Editing a nanobody against a bacterial DUF2442 protein

The starting design is a nanobody of 125 residues with no settled position on its target, a bacterial DUF2442 domain-containing protein. All structures and binding effects described here are computed, so they are informed guesses rather than measurements.

Target sequence, possibly one domain of the protein: MKPHHHVSDLKFENDFLIVTIDGETKRYALKEISPILLNAPTAARNIFDISPSGYGIHWPVLDEDISIDGLLGIRHAPHRKKESALSNRLAQ

Starting nanobody: QVQLVESGGGVVQTGDSLMLSCTVSGHISSIFALGWFRQTPRKQREFVAAITTDEDYTIYGNSVKGRFTVSRDNAKNMVYLRMNSLKPEDTAVYFCAVYGRVPDDGLNLSNPDYWGQGTQVTVSS

The predicted pose of the binder on its target:
């Protein structure tokens, strides 16, 4: 099954999250998307797992999750963020 | 070249413990983290555990959390995986992994830079 989104090249610059989603590089201010990431130690926020299913990014040291559809502003009825299930998918 | 050699695999019974070790050698400009993955023939590789070299953060896959412990020996460039309360579902080839990226570029746990050859762990009922 094809992943929901293709996510790559995640990094942090000047309190922004930079990430490539479906071939387009996006830039998000951390203060708008995650105060936890904004205020985190650099080493902790630089450890992440991009879900191979393409639904989200998990920061295991911080226990923080960001959905890809949430970053893109996509709304869908019944889909919920998969905080626990996403953690179970880290090794795929 | 970087070389990763796993050891400690074998056949054990449900409920047993086993310790895997991995020696990392060769030329790496830096090692940011060391970890373990596992694979069965019909599944993609599954993240098991990792430990960072800078802050000693440990990270575990949910299926092993509370049962497995990752550790390292700084002086010997070795990483260990202690596996307790083993289950038949833990049967897999276990791979040592090295993450050689610098911290400011981020560490995607699903994408290590180097892999070992693997060691078989088989847990009998």
């Amino acid at each position: 099954m094809k992943p929901h989104h293709h996510v790559s090249d995640l990094k942090f610059e000047n309190d922004f999250l930079i990430v490539t989603i479906d071939g387009e590089t996006k830039r998000y201010a951390l203060k708008e998307i995650s105060p936890i990431l904004l205020n985190a130690p650099t080493a902790a926020r630089n450890i992440f797992d991009i879900s191979p299913s393409g639904y989200g990014i998990h920061w295991p040291v911080l226990d923080e999750d960001i959905s890809i559809d949430g970053l893109l502003g996509i709304r869908h009825a019944p889909h919920r963020k998969k905080e626990s299930a996403l953690s179970n998918r880290l090794a795929q | 070249q970087v070389q990763l050699v796993e050891s400690g695999g074998g056949v054990v019974q449900t409920g047993d413990s086993l310790m895997l070790s991995c020696t990392v050698s060769g030329h790496i400009s830096s090692i940011f983290a060391l970890g373990w993955f596992r694979q069965t023939p019909r599944k993609q590789r599954e993240f098991v555990a990792a430990i960072t070299t800078d802050e000693d953060y440990t990270i575990y896959g949910n299926s092993v959390k509370g049962r497995f412990t990752v550790s390292r020996d700084n002086a010997k460039n070795m990483v260990y995986l202690r596996m307790n309360s083993l289950k038949p579902e833990d049967t897999a080839v276990y791979f040592c992994a090295v993450y050689g990226r610098v911290p400011d570029d981020g560490l995607n746990l699903s994408n290590p830079d180097y892999w070992g050859q693997g060691t078989q762990v088989t847990v009998s009922s």

Residues are numbered sequentially along each chain, without an antibody numbering scheme. Edits are always in the nanobody, mostly in its binding loops, CDR1, CDR2 and CDR3. Each variant is made from, and compared with, the parent sequence, meaning the best design so far.

Variant 1. D104Q, L107Y and L109K remove an acid from CDR3 and replace two leucines with an aromatic and a basic residue. None of the old residues has a known partner. The variant is expected to be a weaker binder. It too lacks a reliable placement, so contacts cannot explain the decline, and the starting design remains the parent sequence.

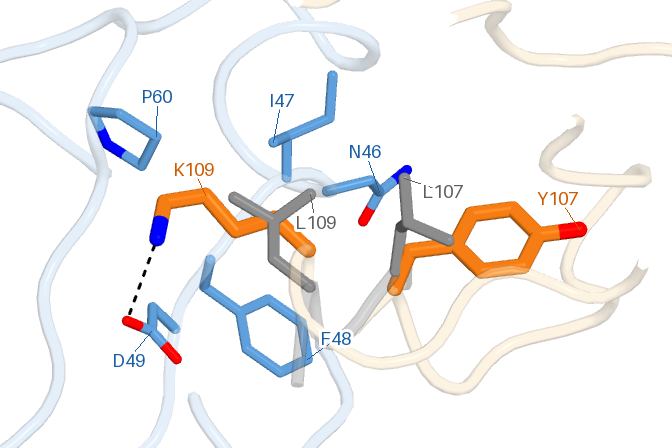
L109K and L107Y near target N46, I47, F48 and D49, with old side chains in gray, new ones in orange and target residues in blue. Here and below, any dashes link polar atoms that lie close in one sampled model; the description keeps to bonds found in a majority of the models.

Variant 2. P103Y and G106Y put tyrosines in place of a rigid proline and a flexible glycine in CDR3, neither with defined contacts. The pair is predicted to impair binding and is dropped. No dependable complex emerges. Both edits could reshape the loop, but there is no interface against which to check that idea.

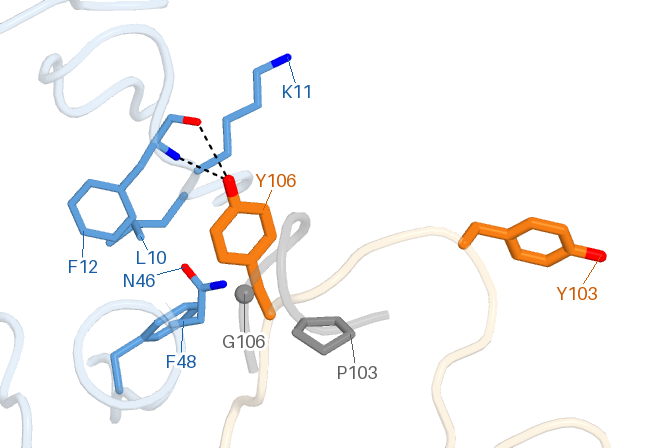
G106Y and P103Y with target L10, K11, F12, N46 and F48.

Variant 3. I59F in CDR2 and S110H in CDR3 introduce rings at two positions whose partners are unknown. This variant is expected to bind more weakly, so the parent sequence stays. Its position on the target is still uncertain, which leaves the cause open.

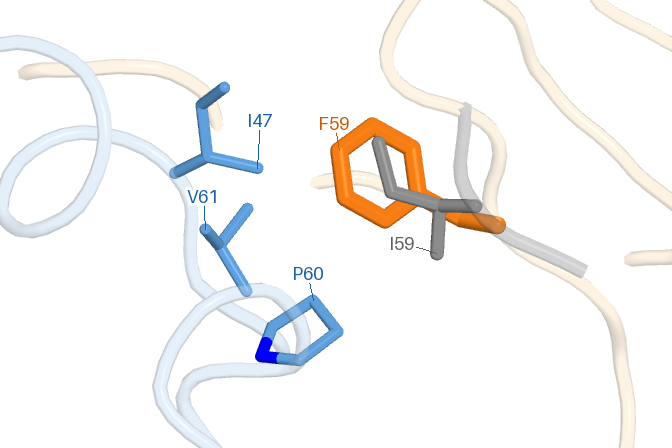
I59F with target I47, P60 and V61.

Variant 4. G106A adds a methyl group to CDR3, and L107V shortens the neighboring side chain. Neither old residue has an assigned contact. The variant is expected to be a much stronger binder and becomes the parent sequence. The nanobody now takes up a definite position. A106 forms a backbone hydrogen bond with target L10 and nestles against L10, N46 and F48. V107 bonds backbone to backbone with target N46 and F48 while resting on I47. Alanine restricts the backbone more than glycine does, and branched valine favors an extended chain, so together they may hold the loop in a shape that pairs with the target.

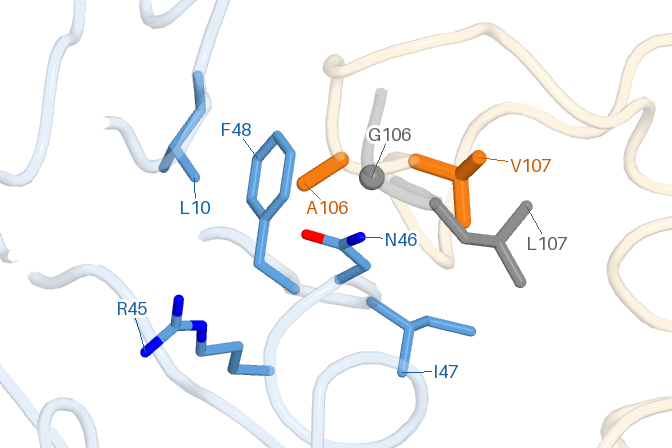
G106A and L107V with target L10, N46, I47 and F48.

Variant 5. E55L and Y57H alter CDR2, and D105H alters CDR3. In the parent sequence, E55 has no consistent partner, Y57 lies across target A43, A44 and V61, and D105 grazes target L10 and K11. The combination is predicted to impair binding greatly and is discarded. L55 only brushes target P41 and A43, H105 meets target D9, and H57 retains just V61. A smaller, more polar ring probably covers this nonpolar patch less well, although the other edits may share the blame.

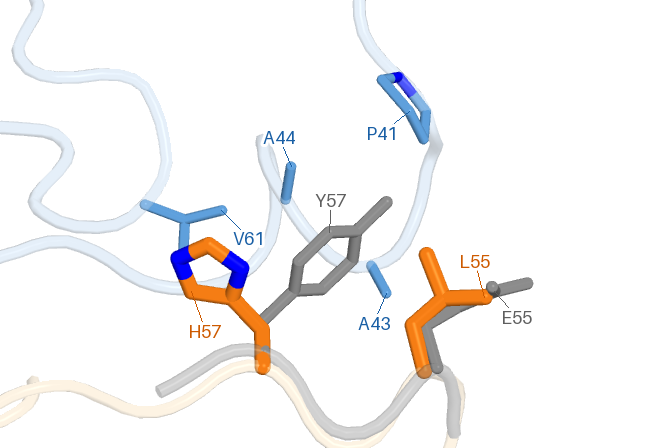
Y57H and E55L with target P41, A43, A44 and V61.

Variant 6. N108R replaces a CDR3 asparagine that touches only target F48. The edit is predicted to improve binding and is carried forward. R108 keeps F48, extends to target D49 and I50, and forms a salt bridge with D49. Because the edit is made alone, the gain belongs to arginine, whose long stem can lie along nonpolar groups while its positive tip reaches an acid. Either feature could account for the improvement.

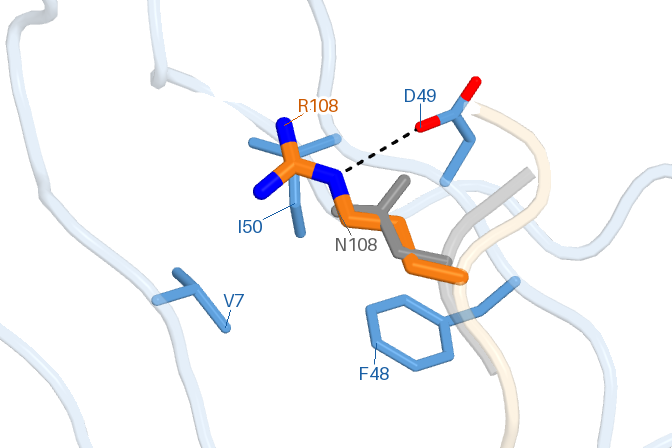
N108R with target V7, F48, D49 and I50.

Variant 7. F32W enlarges a CDR1 ring that sits against target A43, N46 and I47. S110Y replaces a CDR3 serine that hydrogen bonds to target D49. The result is expected to be a far weaker binder and is set aside. W32 adds target T42, and Y110 leans on D49 with a hydrogen bond involving the backbone. Elsewhere, nanobody Y57 loses target A43, I59 loses I47, and L109 trades D49 for P60. The added bulk seems to shift the wider interface, showing how local gains can come with losses at unedited positions.

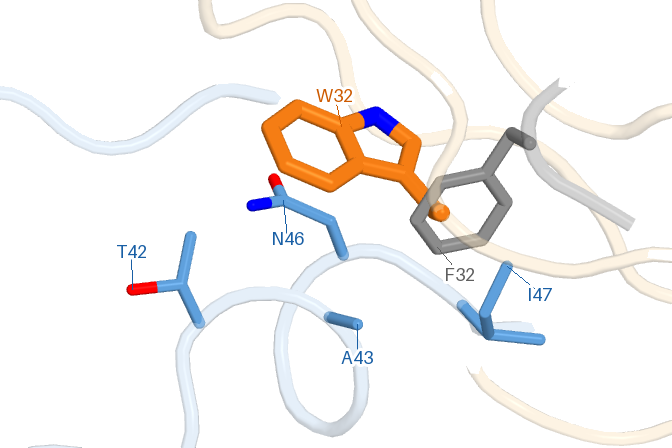
F32W with target T42, A43, N46 and I47.

Variant 8. I59M changes a CDR2 residue that contacts target I47, P60 and V61. L109Y changes a CDR3 residue that lies against target I47 and D49 and shares a backbone hydrogen bond with F48. Together they are predicted to impair binding severely, and neither is kept. The complex loses its defined arrangement. Both old side chains meet target I47, and a flexible methionine or a broad tyrosine may fit around it poorly, though their effects cannot be separated.

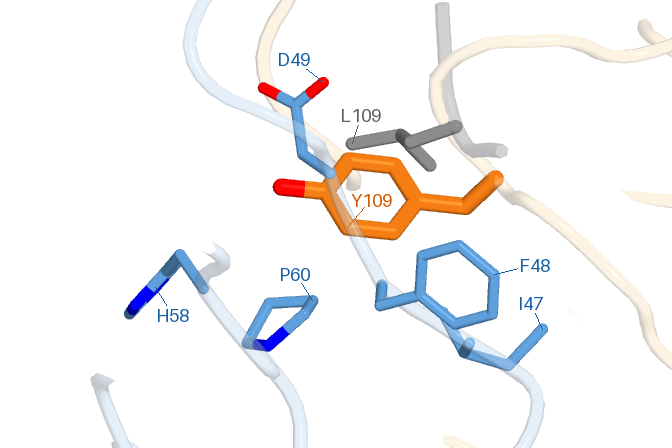
L109Y with target I47, F48, D49, H58 and P60.

Variant 9. F32V shrinks the CDR1 side chain that touches target A43, N46 and I47. Binding is predicted to stay about the same, and the parent sequence is retained. V32 makes no lasting contact, while nanobody T52 now reaches target I47 and nanobody D105 comes near the like-charged target D9. The ring at position 32 appears dispensable, perhaps because T52 partly makes up for it. A residue can touch the target without being essential.

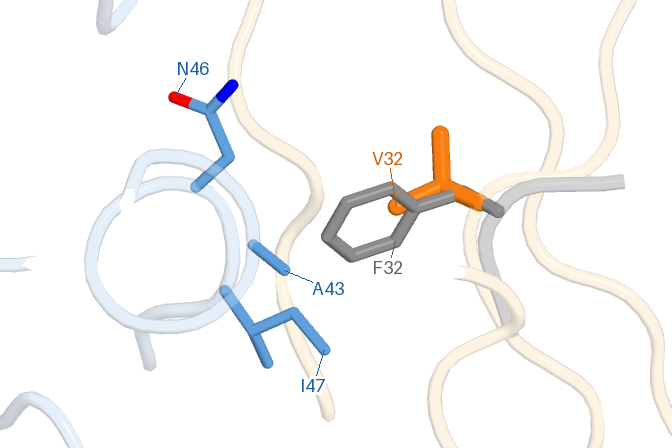
F32V with target A43, N46 and I47.

Variant 10. D105Y replaces an acid that skims target K11 and N46, and S110L replaces the serine bonded to target D49. The variant is expected to bind about as well as the parent sequence and is not adopted. Y105 settles against target D9 and K11. L110 touches D49, but its side chain cannot hydrogen bond. Nanobody R108 also loses its salt bridge, and nanobody D54 leaves target A43. A gain at position 105 may be offsetting these losses, or each change may simply matter little.

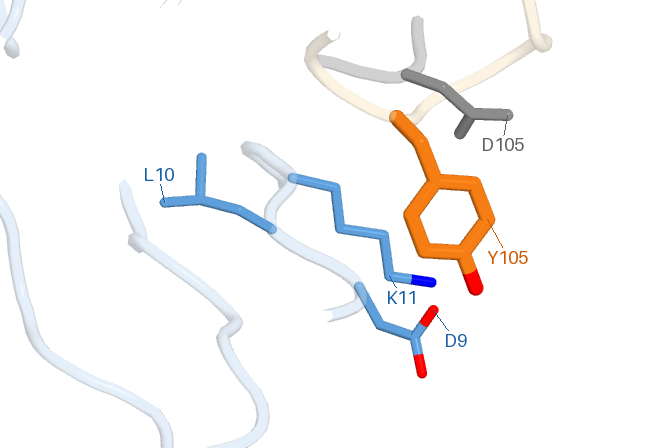
D105Y with target D9, L10 and K11.

Variant 11. A106M, L109K and S110Y all fall in CDR3. The alanine is tucked against target L10, N46 and F48, the leucine against I47 and D49, and the serine bonds to D49. This is expected to be a much weaker binder, and the parent sequence stands. The variant cannot be placed with confidence. Methionine may overfill the space alanine occupies, lysine brings charge beside nonpolar I47, and tyrosine adds bulk at D49. Any of these could be responsible.

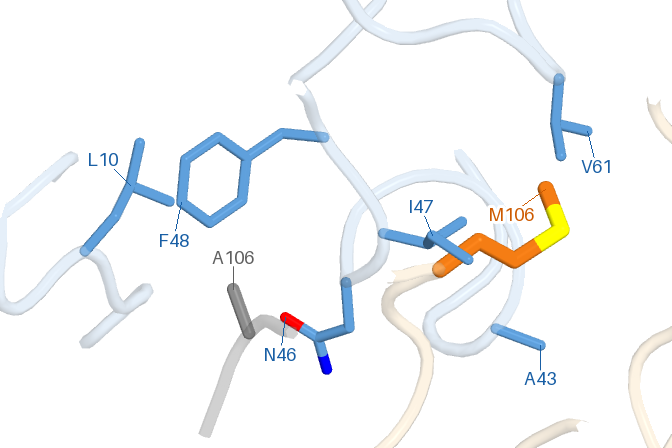
A106M, with the variant laid onto the earlier design's pose, beside target L10, N46, I47 and F48.

Variant 12. Y57N removes the ring covering target A43, A44 and V61, while R108Q removes the arginine that spans target F48, D49 and I50. The edits are predicted to impair binding sharply and are rejected. N57 holds only V61, and Q108 only F48, much as the original asparagine did. Nanobody D54 also loses target A43, and V107 loses I47. Shortening side chains in both loops probably leaves too little of the target covered.

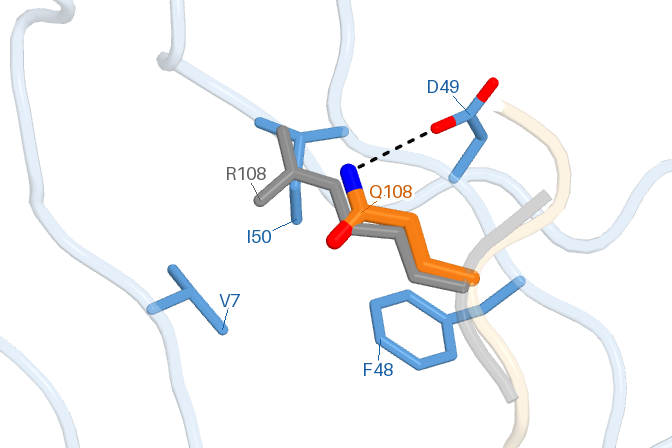
R108Q with target V7, F48, D49 and I50.

Variant 13. D105T changes the residue in glancing contact with target K11 and N46. A106G restores the original glycine where alanine meets target L10, N46 and F48. The variant is expected to be a weaker binder and goes no further. T105 remains only lightly engaged. G106 preserves the backbone hydrogen bond to L10 but loses alanine's nonpolar contacts. This suggests that the methyl group fills a useful space, although the threonine could also contribute to the decline.

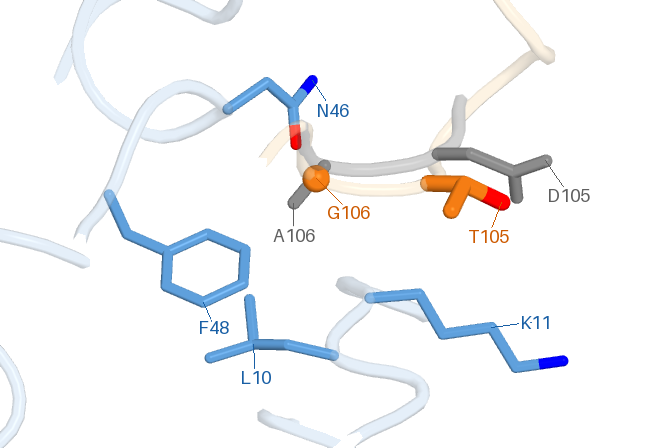
A106G and D105T with target L10, K11, N46 and F48.

Variant 14. F32E, Y99W and D105Y are combined. F32 rests on target A43, N46 and I47, Y99 in CDR3 has no regular partner, and D105 just reaches target K11 and N46. The variant is expected to be a stronger binder and becomes the parent sequence. E32 only grazes phenylalanine's former partners, W99 makes no steady contact, and Y105 lies against target D9 and K11. Nanobody D104 gains a backbone hydrogen bond with target F12. R108 bonds to the backbone of target V7, giving up I50 and the D49 salt bridge, and nanobody D54 loses target A43. Exchanging an acid near target D9 for a ring may help CDR3 pair further along the target's backbone. However, D105Y gave no net gain alongside S110L, and no edit here can take sole credit.

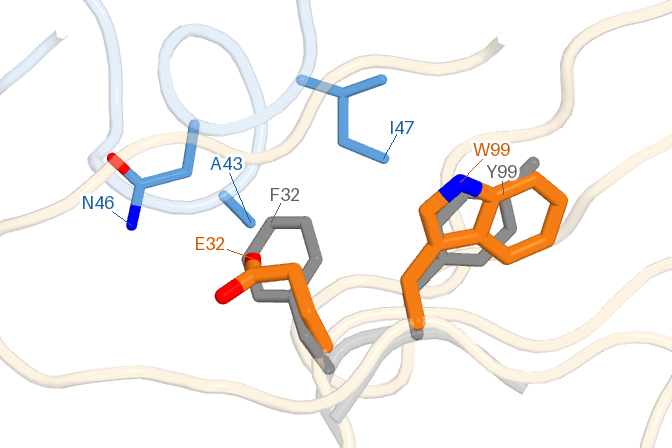
F32E and Y99W with target A43, N46 and I47.

Variant 15. L109E exchanges the leucine that contacts target I47 and D49, and bonds to the F48 backbone, for an acid. This single edit is predicted to impair binding greatly, so leucine stays. No reliable binding position remains. Glutamate would put a negative charge beside D49 and offer I47 less nonpolar surface. Since the variants with lysine or tyrosine here also fare poorly, leucine's shape and hydrophobicity probably matter beyond simply avoiding repulsion.

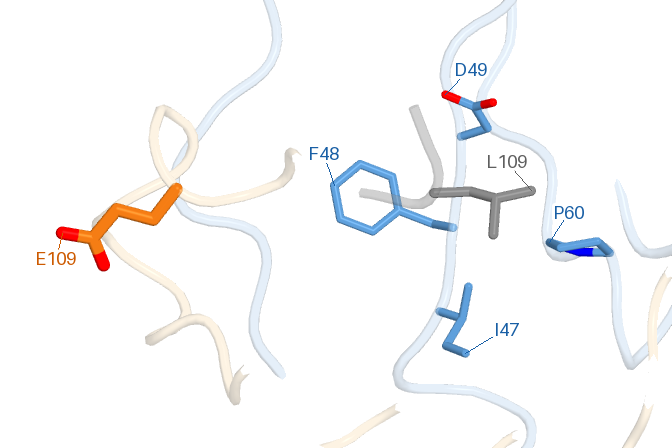
L109E, with the variant laid onto the earlier design's pose, beside target I47, F48, D49 and P60.

Variant 16. T52D and Y57H change CDR2 residues touching target I47 and the A43, A44 and V61 patch, respectively. Y105R replaces the ring against target D9 and K11. The variant is expected to be a far weaker binder and is not kept. D52 makes faint contact with target A43 and I47, H57 again retains only V61, and R105 merely brushes target L10 and K11. Nanobody R108 regains its salt bridge and I50, but the hydrogen bonds to the backbones of target V7 and F12 disappear. Poorer coverage and lost backbone bonds likely outweigh the recovered charge pair.

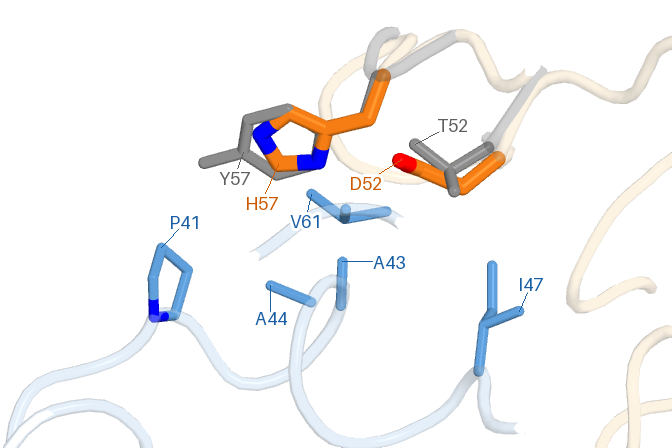
Y57H and T52D with target A43, A44, I47 and V61.

Variant 17. T52F replaces the threonine against target I47. R108W replaces the arginine that contacts target F48 and D49 and bonds to the V7 backbone. These edits are predicted to impair binding substantially, leaving the parent sequence unchanged. The complex is no longer well defined. Phenylalanine may crowd I47, and tryptophan lacks arginine's flexibility and charged tip, but the contacts cannot tell which matters more.

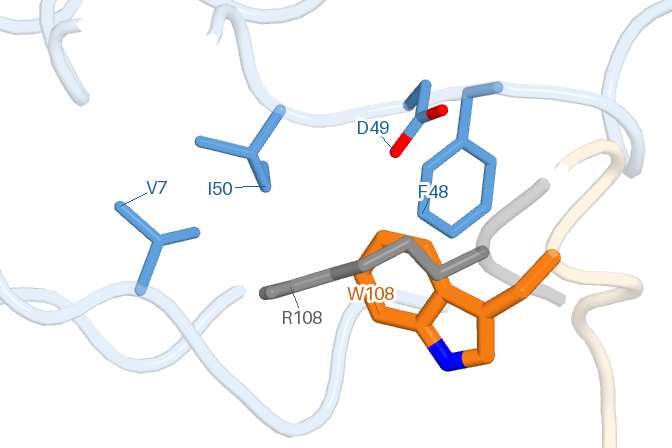
R108W with target V7, F48, D49 and I50.

The best design is variant 14, carrying F32E, Y99W, D105Y, G106A, L107V and N108R. It has a confidently modelled interface and is expected to be a much stronger binder than the starting design.

Final nanobody: QVQLVESGGGVVQTGDSLMLSCTVSGHISSIEALGWFRQTPRKQREFVAAITTDEDYTIYGNSVKGRFTVSRDNAKNMVYLRMNSLKPEDTAVYFCAVWGRVPDYAVRLSNPDYWGQGTQVTVSS

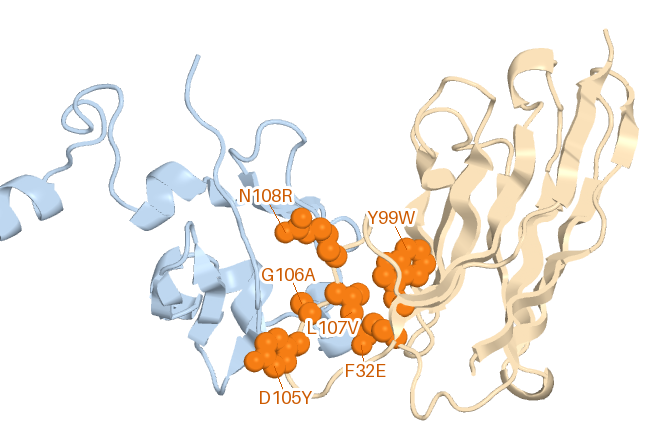
The whole final complex, with the target in pale blue, the nanobody in pale orange and side chains that differ from the start as orange spheres.

The predictions favor a binder whose CDR3, from position 104 to 109, forms backbone hydrogen bonds with target L10, F12, N46 and F48. Small nonpolar side chains suit its center, with alanine at 106 against target L10 and F48, and valine at 107 against I47. Leucine at 109 and arginine at 108 have the most direct support, each from an edit made alone, though arginine's salt bridge appears optional. Tyrosine fits at 105 over target D9 and K11, and serine at 110 supplies a hydrogen bond to D49.

In CDR2, the predictions favor tyrosine at 57 over target A43, A44 and V61, with compact, branched threonine at 52 and isoleucine at 59 against I47. Position 32 needs no aromatic ring, and the role of W99 is unexplained. The clearest thing to avoid is an acid at 109. On evidence from combined edits, the predictions also disfavor lysine or tyrosine there, smaller polar residues at 57, glycine or bulk at 106, and large rings at 52, 108 and 110.